Student: The target is an HMA domain-containing protein from Neisseriaceae, with this sequence: MAQTRLTASGVSSQADVDKIVTAGEAVAGARFVNVKLDDGTVVVTHSDDFNVEDFKTALKAAGYPAV

The starting binder is a nanobody, numbered sequentially along its chain: QVQLVESGGGLVQAGGSLRLSCAASGRTFSTSSMGWFRQAPGKEREIVGAIYGSGGSTYYADSVRGRVTISRDYAQNTVYLQMNSLKPEDTAVYYCAASKFSFSLRGTIESLIDYWGQGTQVTVSS

The two are predicted to dock like this:
């Protein structure tokens, strides 16, 4: 398992965190998605078949572009 | 910072119930995720469950299959772990934990925990 760290835009409440986690954990290879509400930091724990660009696309589609 | 103090551990018969308490200090308690981990002798520490966000969403590990409930008392800054139908394999040191991260729906990994309590022993006799 590996970790990838991103920062998501638009994170201001727990509802935003919940949406990011739901969208992110649906991505192939994503095991855990953890979000820090204070600054929008997103840590995804994932397998080797994970594609970070697919993950970013999923978060952007949910309304939370991540870099 | 946040300080975590567990209480409520002890010896209980199999099939019994026990409620652990974790008193937290600091304003980050109301905006942080809190959870419970346990470590049995000779095993790795594992998540039991968590409560996160101001909305009180919860997560429970499969190993405790509907036998535990995590709740929070904002007035006392305390998080509880209610354990029912206890089994000898539940014998462990139970740790309260807190993180600035929201726990995922599948749990969180130990490396994201910011604060740990000292632990409280739970022993379940057969």
């Amino acid at each position: 398992m590996a970790q990838t760290r991103l920062t998501a835009s638009g994170v201001s409440s727990q509802a935003d965190v919940d949406k990011i986690v739901t969208a992110g954990e649906a991505v192939a290879g994503a095991r855990f998605v953890n979000v820090k509400l204070d600054d929008g930091t997103v840590v995804v724990t994932h397998s080797d078949d994970f594609n970070v660009e697919d993950f970013k696309t999923a978060l952007k589609a949910a309304g939370y572009p991540a870099v | 910072q946040v300080q975590l103090v567990e209480s409520g551990g002890g010896l209980v018969q199999a099939g019994g119930s026990l409620r652990l308490s974790c008193a937290a200090s600091g304003r980050t308690f109301s905006t942080s995720s809190m959870g419970w981990f346990r470590q049995a002798p000779g095993k790795e520490r594992e998540i039991v469950g968590a409560i996160y966000g101001s909305g009180g969403s919860t997560y429970y590990a499969d190993s405790v299959r509907g036998r535990v409930t995590i709740s929070r008392d904002y007035a006392q800054n305390t998080v509880y772990l209610q354990m029912n139908s206890l089994k000898p394999e539940d014998t462990a040191v139970y740790y309260c934990a807190a993180s600035k991260f929201s726990f995922s729906l599948r749990g969180t990994i130990e490396s994201l925990i910011d604060y740990w309590g000292q632990g409280t022993q739970v022993t379940v006799s057969s």

How does it sit?

Tutor: All structures and binding effects here are predicted, not measured. The nanobody binds through CDR3. Its Phe101 lies on the target's strands, against Asn34, Val35, Lys36, Thr41 and Val43, while its Ser102 pairs backbones with target Val35. Binder Ser104 and Arg106 reach Glu25 on a target helix, and binder Ile109 and Leu112 rest on target Phe32 and Asn34, respectively.

Student: What does Y52R in CDR2 do?

Tutor: Predicted affinity is lower, so the starting design stays. Binder Tyr52 has no consistent contact, and the mutant cannot be placed reliably, so contacts don't explain the loss.

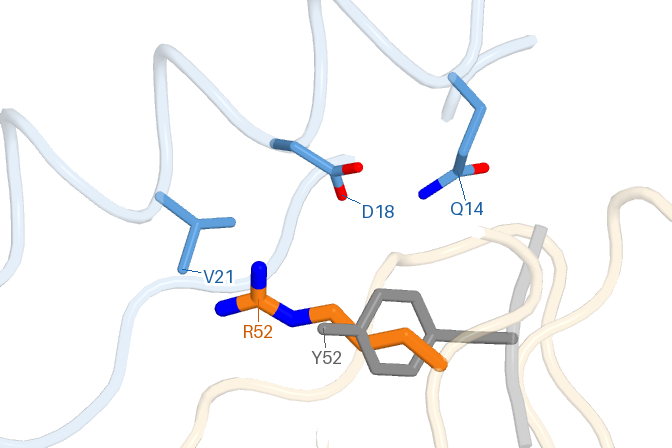
Y52R, with the old side chain gray, the new one orange, and target Gln14, Asp18 and Val21 blue. The close-ups each come from a single predicted structure, whose polar contacts are dashed; the text counts only contacts that most of the models share.

Student: And L105G in CDR3?

Tutor: The modelled interface improves, making this the best design so far. Leucine only grazes target Val21 and Glu25, and glycine makes no lasting contact, but binder Gly107 gains a backbone hydrogen bond to target Asn34. Added flexibility may let the loop settle.

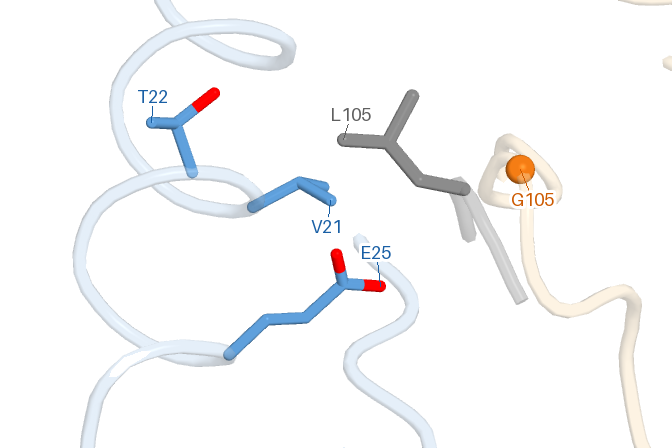
L105G beside target Val21, Thr22 and Glu25.

Student: Building on that, what about G53N, R106T and T108W?

Tutor: This is a poorer predicted binder and is dropped. Binder Thr106 still meets target Phe32 but loses arginine's contact with Glu25 and its hydrogen bonds to the Ala30 and Arg31 backbone. Binder Asn53 loses a faint contact with target Gln14, and Trp108 only brushes target Asn34. Threonine's shorter reach is a plausible cause, though not isolated.

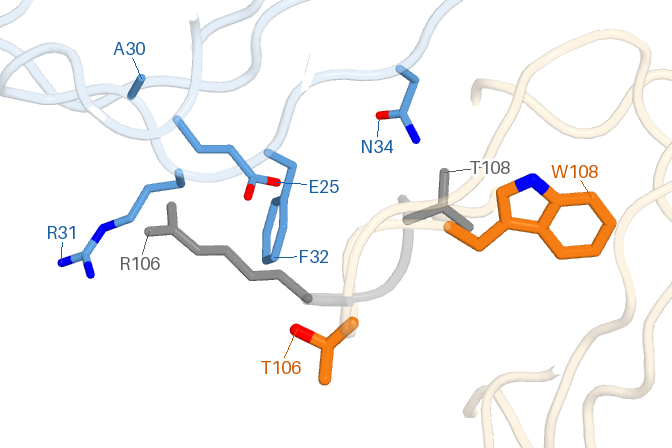
R106T and T108W with target Glu25, Ala30, Arg31, Phe32 and Asn34.

Student: What about R106Y alone?

Tutor: Predicted affinity is far lower, and no dependable binding arrangement emerges. Tyrosine probably cannot reproduce arginine's hydrogen bonds to the target backbone, and it lacks the positive charge beside target Glu25. Arginine stays.

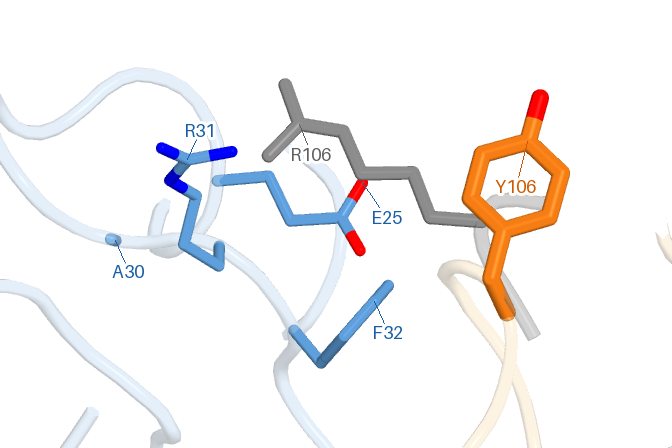
R106Y near target Glu25, Ala30, Arg31 and Phe32.

Student: How do G53R, S104I and L112F fare?

Tutor: By the model, this design is much less likely to bind, so none is kept. Its placement is uncertain. Isoleucine lacks the hydroxyl that binder Ser104 offers target Glu25, and phenylalanine may crowd Leu112's spot on target Asn34 and Val43, but the three effects cannot be separated.

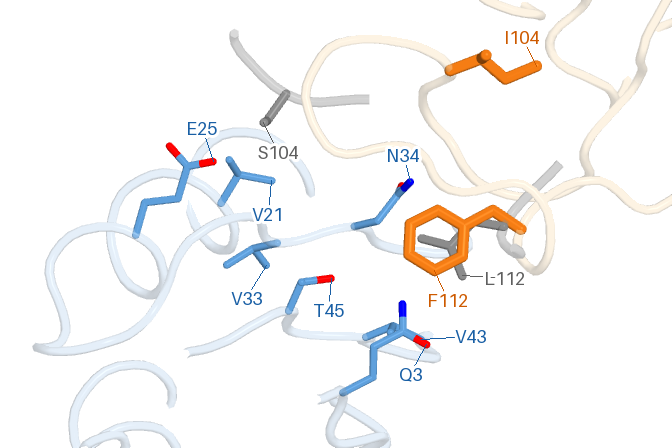
L112F and S104I with target Val21, Glu25, Asn34 and Val43.

Student: And S54T with T108G?

Tutor: Predicted affinity is about unchanged, so the best design so far stands. Binder position 54 makes no regular contact either way, and 108 only skims target Phe32 and Asn34, plus Gln3 as glycine. Neither side chain seems to contribute much here.

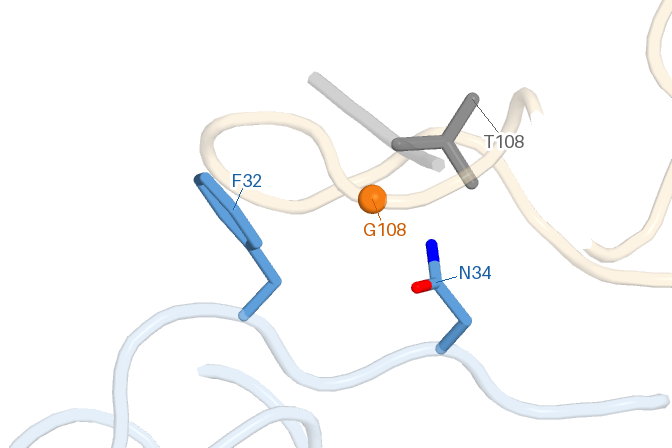
T108G beside target Phe32 and Asn34.

Student: What happens with S102A and I109W?

Tutor: The design is expected to be a weaker binder and is set aside. Alanine removes the hydroxyl that bonds to target Gln14, while tryptophan adds bulk where isoleucine lightly meets target Gln3 and Thr45. Without a trustworthy structure, either could be responsible.

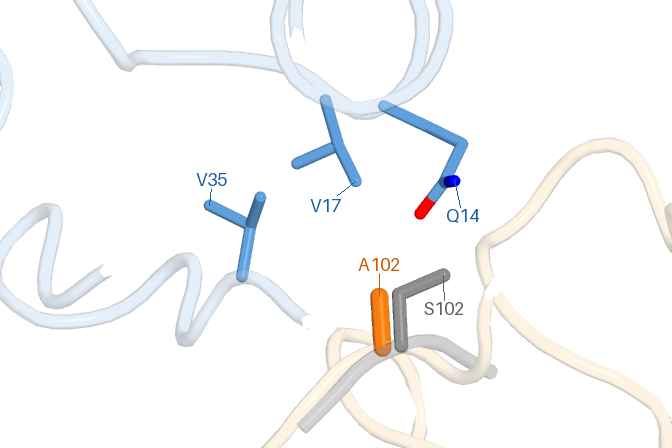
S102A with target Gln14, Val17 and Val35.

Student: And S54G with F103P?

Tutor: The modelled interface deteriorates, and neither is kept. Contacts say little: binder position 54 stays unengaged, and 103 grazes target Asn34, adding Val33 as proline. Proline may constrain the loop unfavorably.

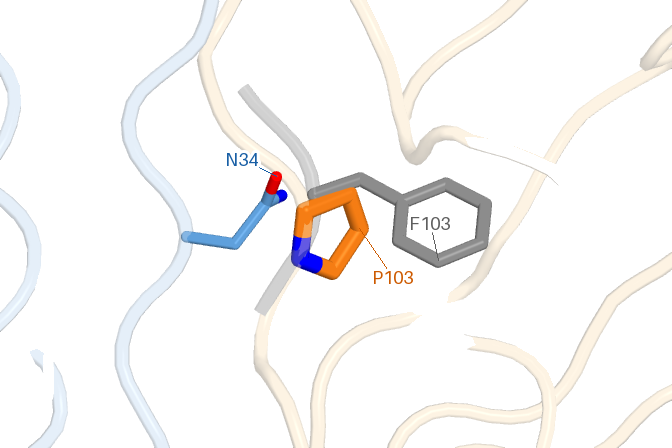
F103P next to target Asn34.

Student: What do G53L, G107S and L112F give?

Tutor: A much poorer predicted binder, with no clear placement, so it is discarded. Beforehand, binder Gly53 lightly touches target Gln14, while Gly107 and Leu112 both engage target Asn34. Larger side chains might disturb these fits, but no single mutation can be blamed.

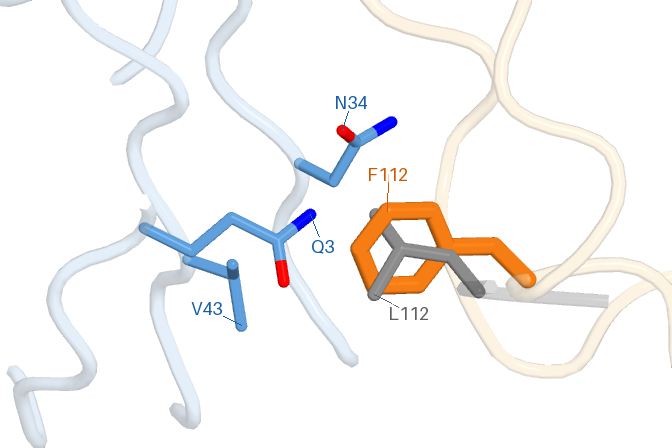
L112F among target Gln3, Asn34 and Val43.

Student: How about S104Y and L112T?

Tutor: Predicted affinity is again far lower, and both are dropped. The complex is unresolved, but tyrosine may be too large to replace serine's bond to target Glu25, and threonine offers less hydrophobic surface to target Val43 than leucine does.

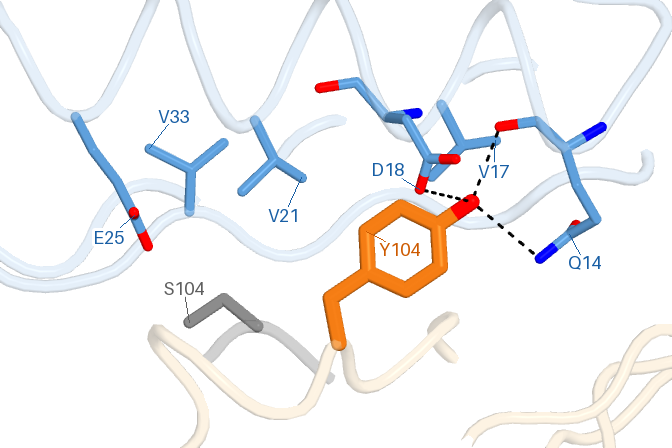
S104Y with target Asp18, Val21, Glu25 and Val33.

Student: And G107L with T108N?

Tutor: The model makes this far less likely to bind, so L105G remains the only mutation carried forward. No convincing complex forms. Branched, nonpolar leucine may fit badly where the binder backbone bonds to target Asn34, though T108N could contribute.

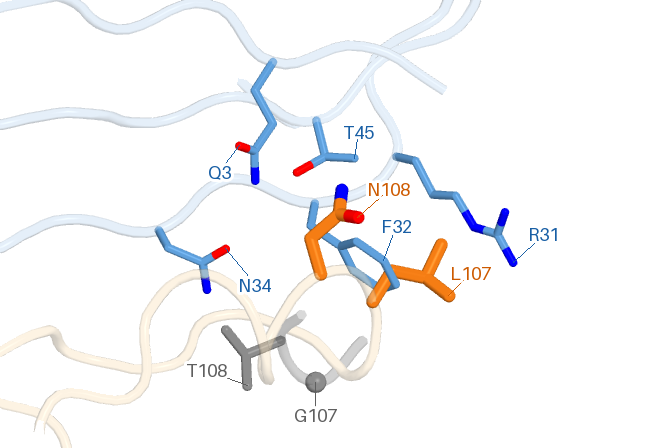
G107L and T108N, laid onto the earlier design's pose, near target Arg31, Phe32 and Asn34.

Student: What do K100E and S102T do?

Tutor: Predicted affinity is higher, and this becomes the best design so far. Binder Thr102 keeps serine's backbone bonds to target Asn34 and Val35, loses the bond to Gln14, and adds packing against Val17 and a hydrogen bond to Val35's backbone. Binder Glu100 touches target Lys36 less than lysine does, but may relieve repulsion between positive charges. Either mutation could account for the gain.

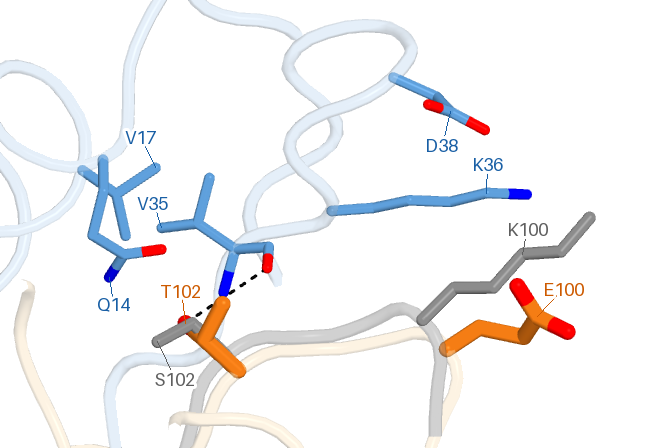
S102T and K100E with target Gln14, Val17, Val35 and Lys36.

Student: What about T102S with T108F?

Tutor: This is a better predicted binder, and both carry forward. Binder Ser102 regains target Gln14 but gives up Val17. Binder Phe108 loses a hydrogen bond that threonine makes to target Asn34 in the preceding design, and finds no stable partner. Elsewhere, binder Phe103's backbone bonds to target Gln14 and Ser104 meets target Asp18, while Arg106 lets go of target Glu25 and Ala30. The benefit may come from the loop shifting.

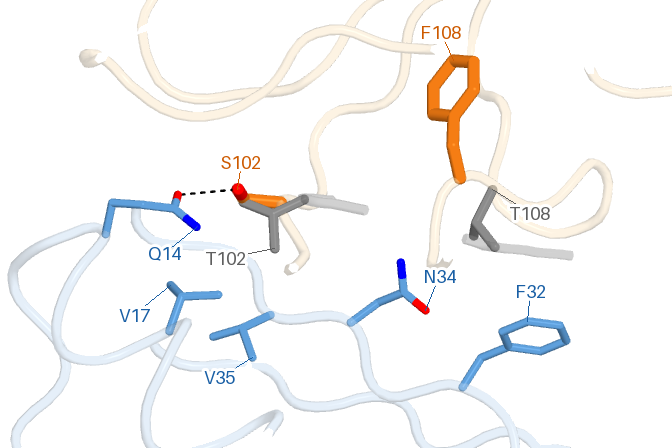
T102S and T108F with target Gln14, Val17, Phe32, Asn34 and Val35.

Student: And S102T on its own?

Tutor: The modelled interface improves, giving a new best design so far. Threonine retains serine's bonds to target Gln14 and Val35 and adds packing against Val17 and Leu37, presumably through its extra methyl. That suggests the previous gain owes more to T108F than to serine.

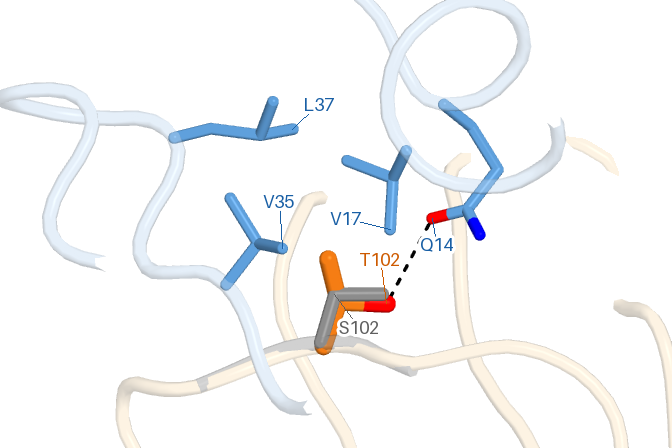
S102T amid target Gln14, Val17, Val35 and Leu37.

Student: What comes of Y52R, G55D and G107N?

Tutor: The design is expected to be a stronger binder, and all three are kept. Where tyrosine only brushes target Gln14, binder Arg52 rests against it and forms a salt bridge with target Asp18. Binder Asn107 keeps glycine's backbone bond to target Asn34, adding packing against Phe32 and a hydrogen bond to Val33's backbone. Binder position 55 remains unengaged, but binder Thr31 gains target Leu37 and Asp38, and Ser54 bonds to target Gln14. The credit cannot be divided. Since Y52R alone lowers the starting design's predicted affinity, its effect may depend on its neighbors.

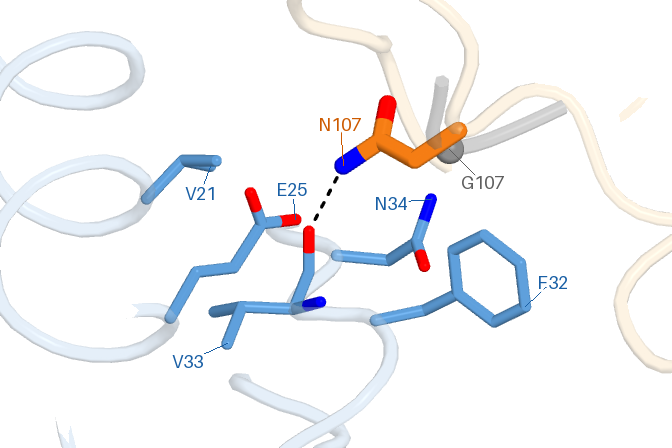
G107N with target Phe32, Val33 and Asn34.

Student: How do R27G and F103E fare?

Tutor: The modelled interface deteriorates sharply, so neither is kept. Binder position 27, in CDR1, has no persistent contact either way. Binder Phe103 bonds through its backbone to target Gln14, whereas Glu103 lies against target Val21 and close to Asp18. Repulsion between the two acids is the likely problem.

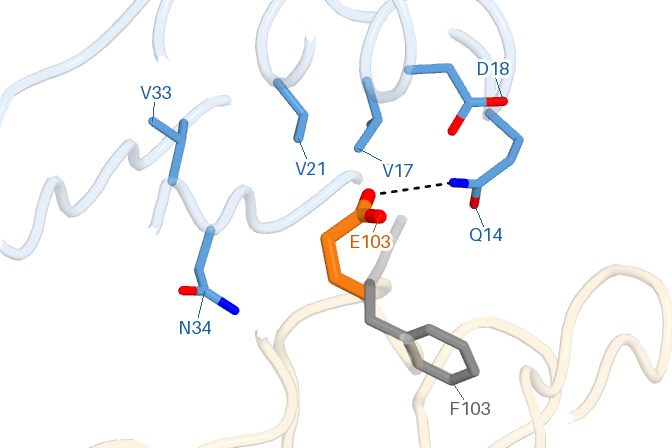
F103E near target Gln14, Asp18 and Val21.

Student: And R106Y with N107K?

Tutor: This is a far poorer predicted binder and is not adopted. Binder Arg106 by now sits near the like-charged target Arg31, and tyrosine finds no steady partner. Binder Lys107 gains a salt bridge with target Glu25 but loses asparagine's bond to Val33's backbone. Target Asp38 also loses its bond to binder Thr31 and lies near binder Glu100. The new salt bridge apparently cannot offset these changes.

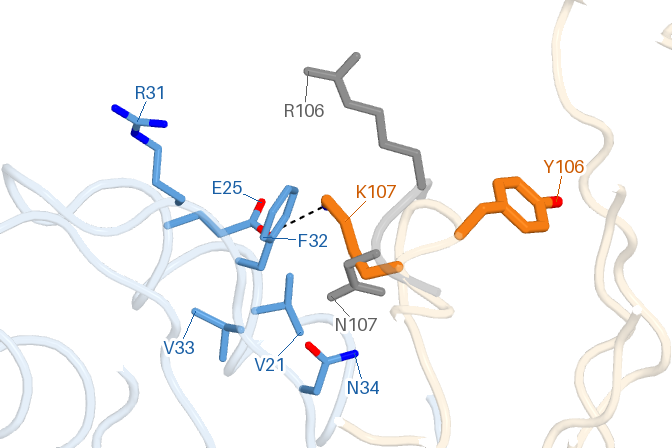
N107K and R106Y with target Glu25, Arg31, Phe32 and Val33.

Student: Which design is best overall?

Tutor: The one carrying Y52R, G55D, K100E, S102T, L105G, G107N and T108F. Its predicted affinity is far higher than the starting design's, and its interface is modelled with confidence: QVQLVESGGGLVQAGGSLRLSCAASGRTFSTSSMGWFRQAPGKEREIVGAIRGSDGSTYYADSVRGRVTISRDYAQNTVYLQMNSLKPEDTAVYYCAASEFTFSGRNFIESLIDYWGQGTQVTVSS

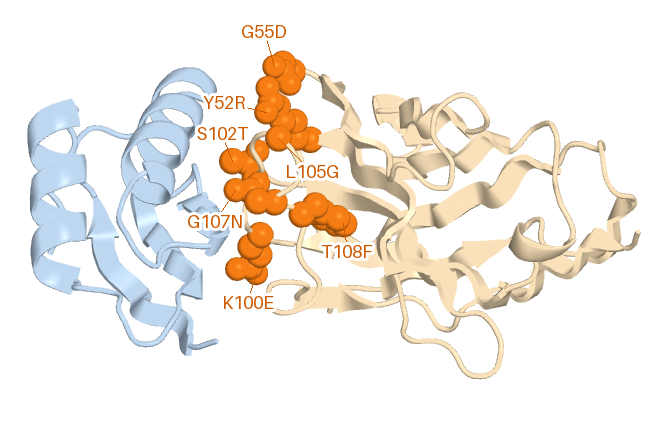
The whole final complex, with the target pale blue, the binder pale orange and side chains that differ from the start as orange spheres.

Student: So what does this target want from a binder?

Tutor: The predictions favor a CDR3 that bonds to the backbone of the target's Val33 to Val35 strand. Aromatic Phe101 covers the sheet, although no mutation tests it. Binder position 102 favors threonine, with a hydroxyl for target Gln14 and a methyl for Val17, and 105 favors glycine over leucine.

With less certainty, since these mutations come in groups, they favor asparagine at binder 107, a small polar serine at 104 and leucine at 112. Charges are complementary, with binder Arg52 facing target Asp18 and binder Glu100 facing target Lys36. On the binder, the predictions argue against glutamate or proline at 103, bulk at 104, serine, leucine or lysine at 107, and replacing Arg106, even though its final contacts don't show why it should matter.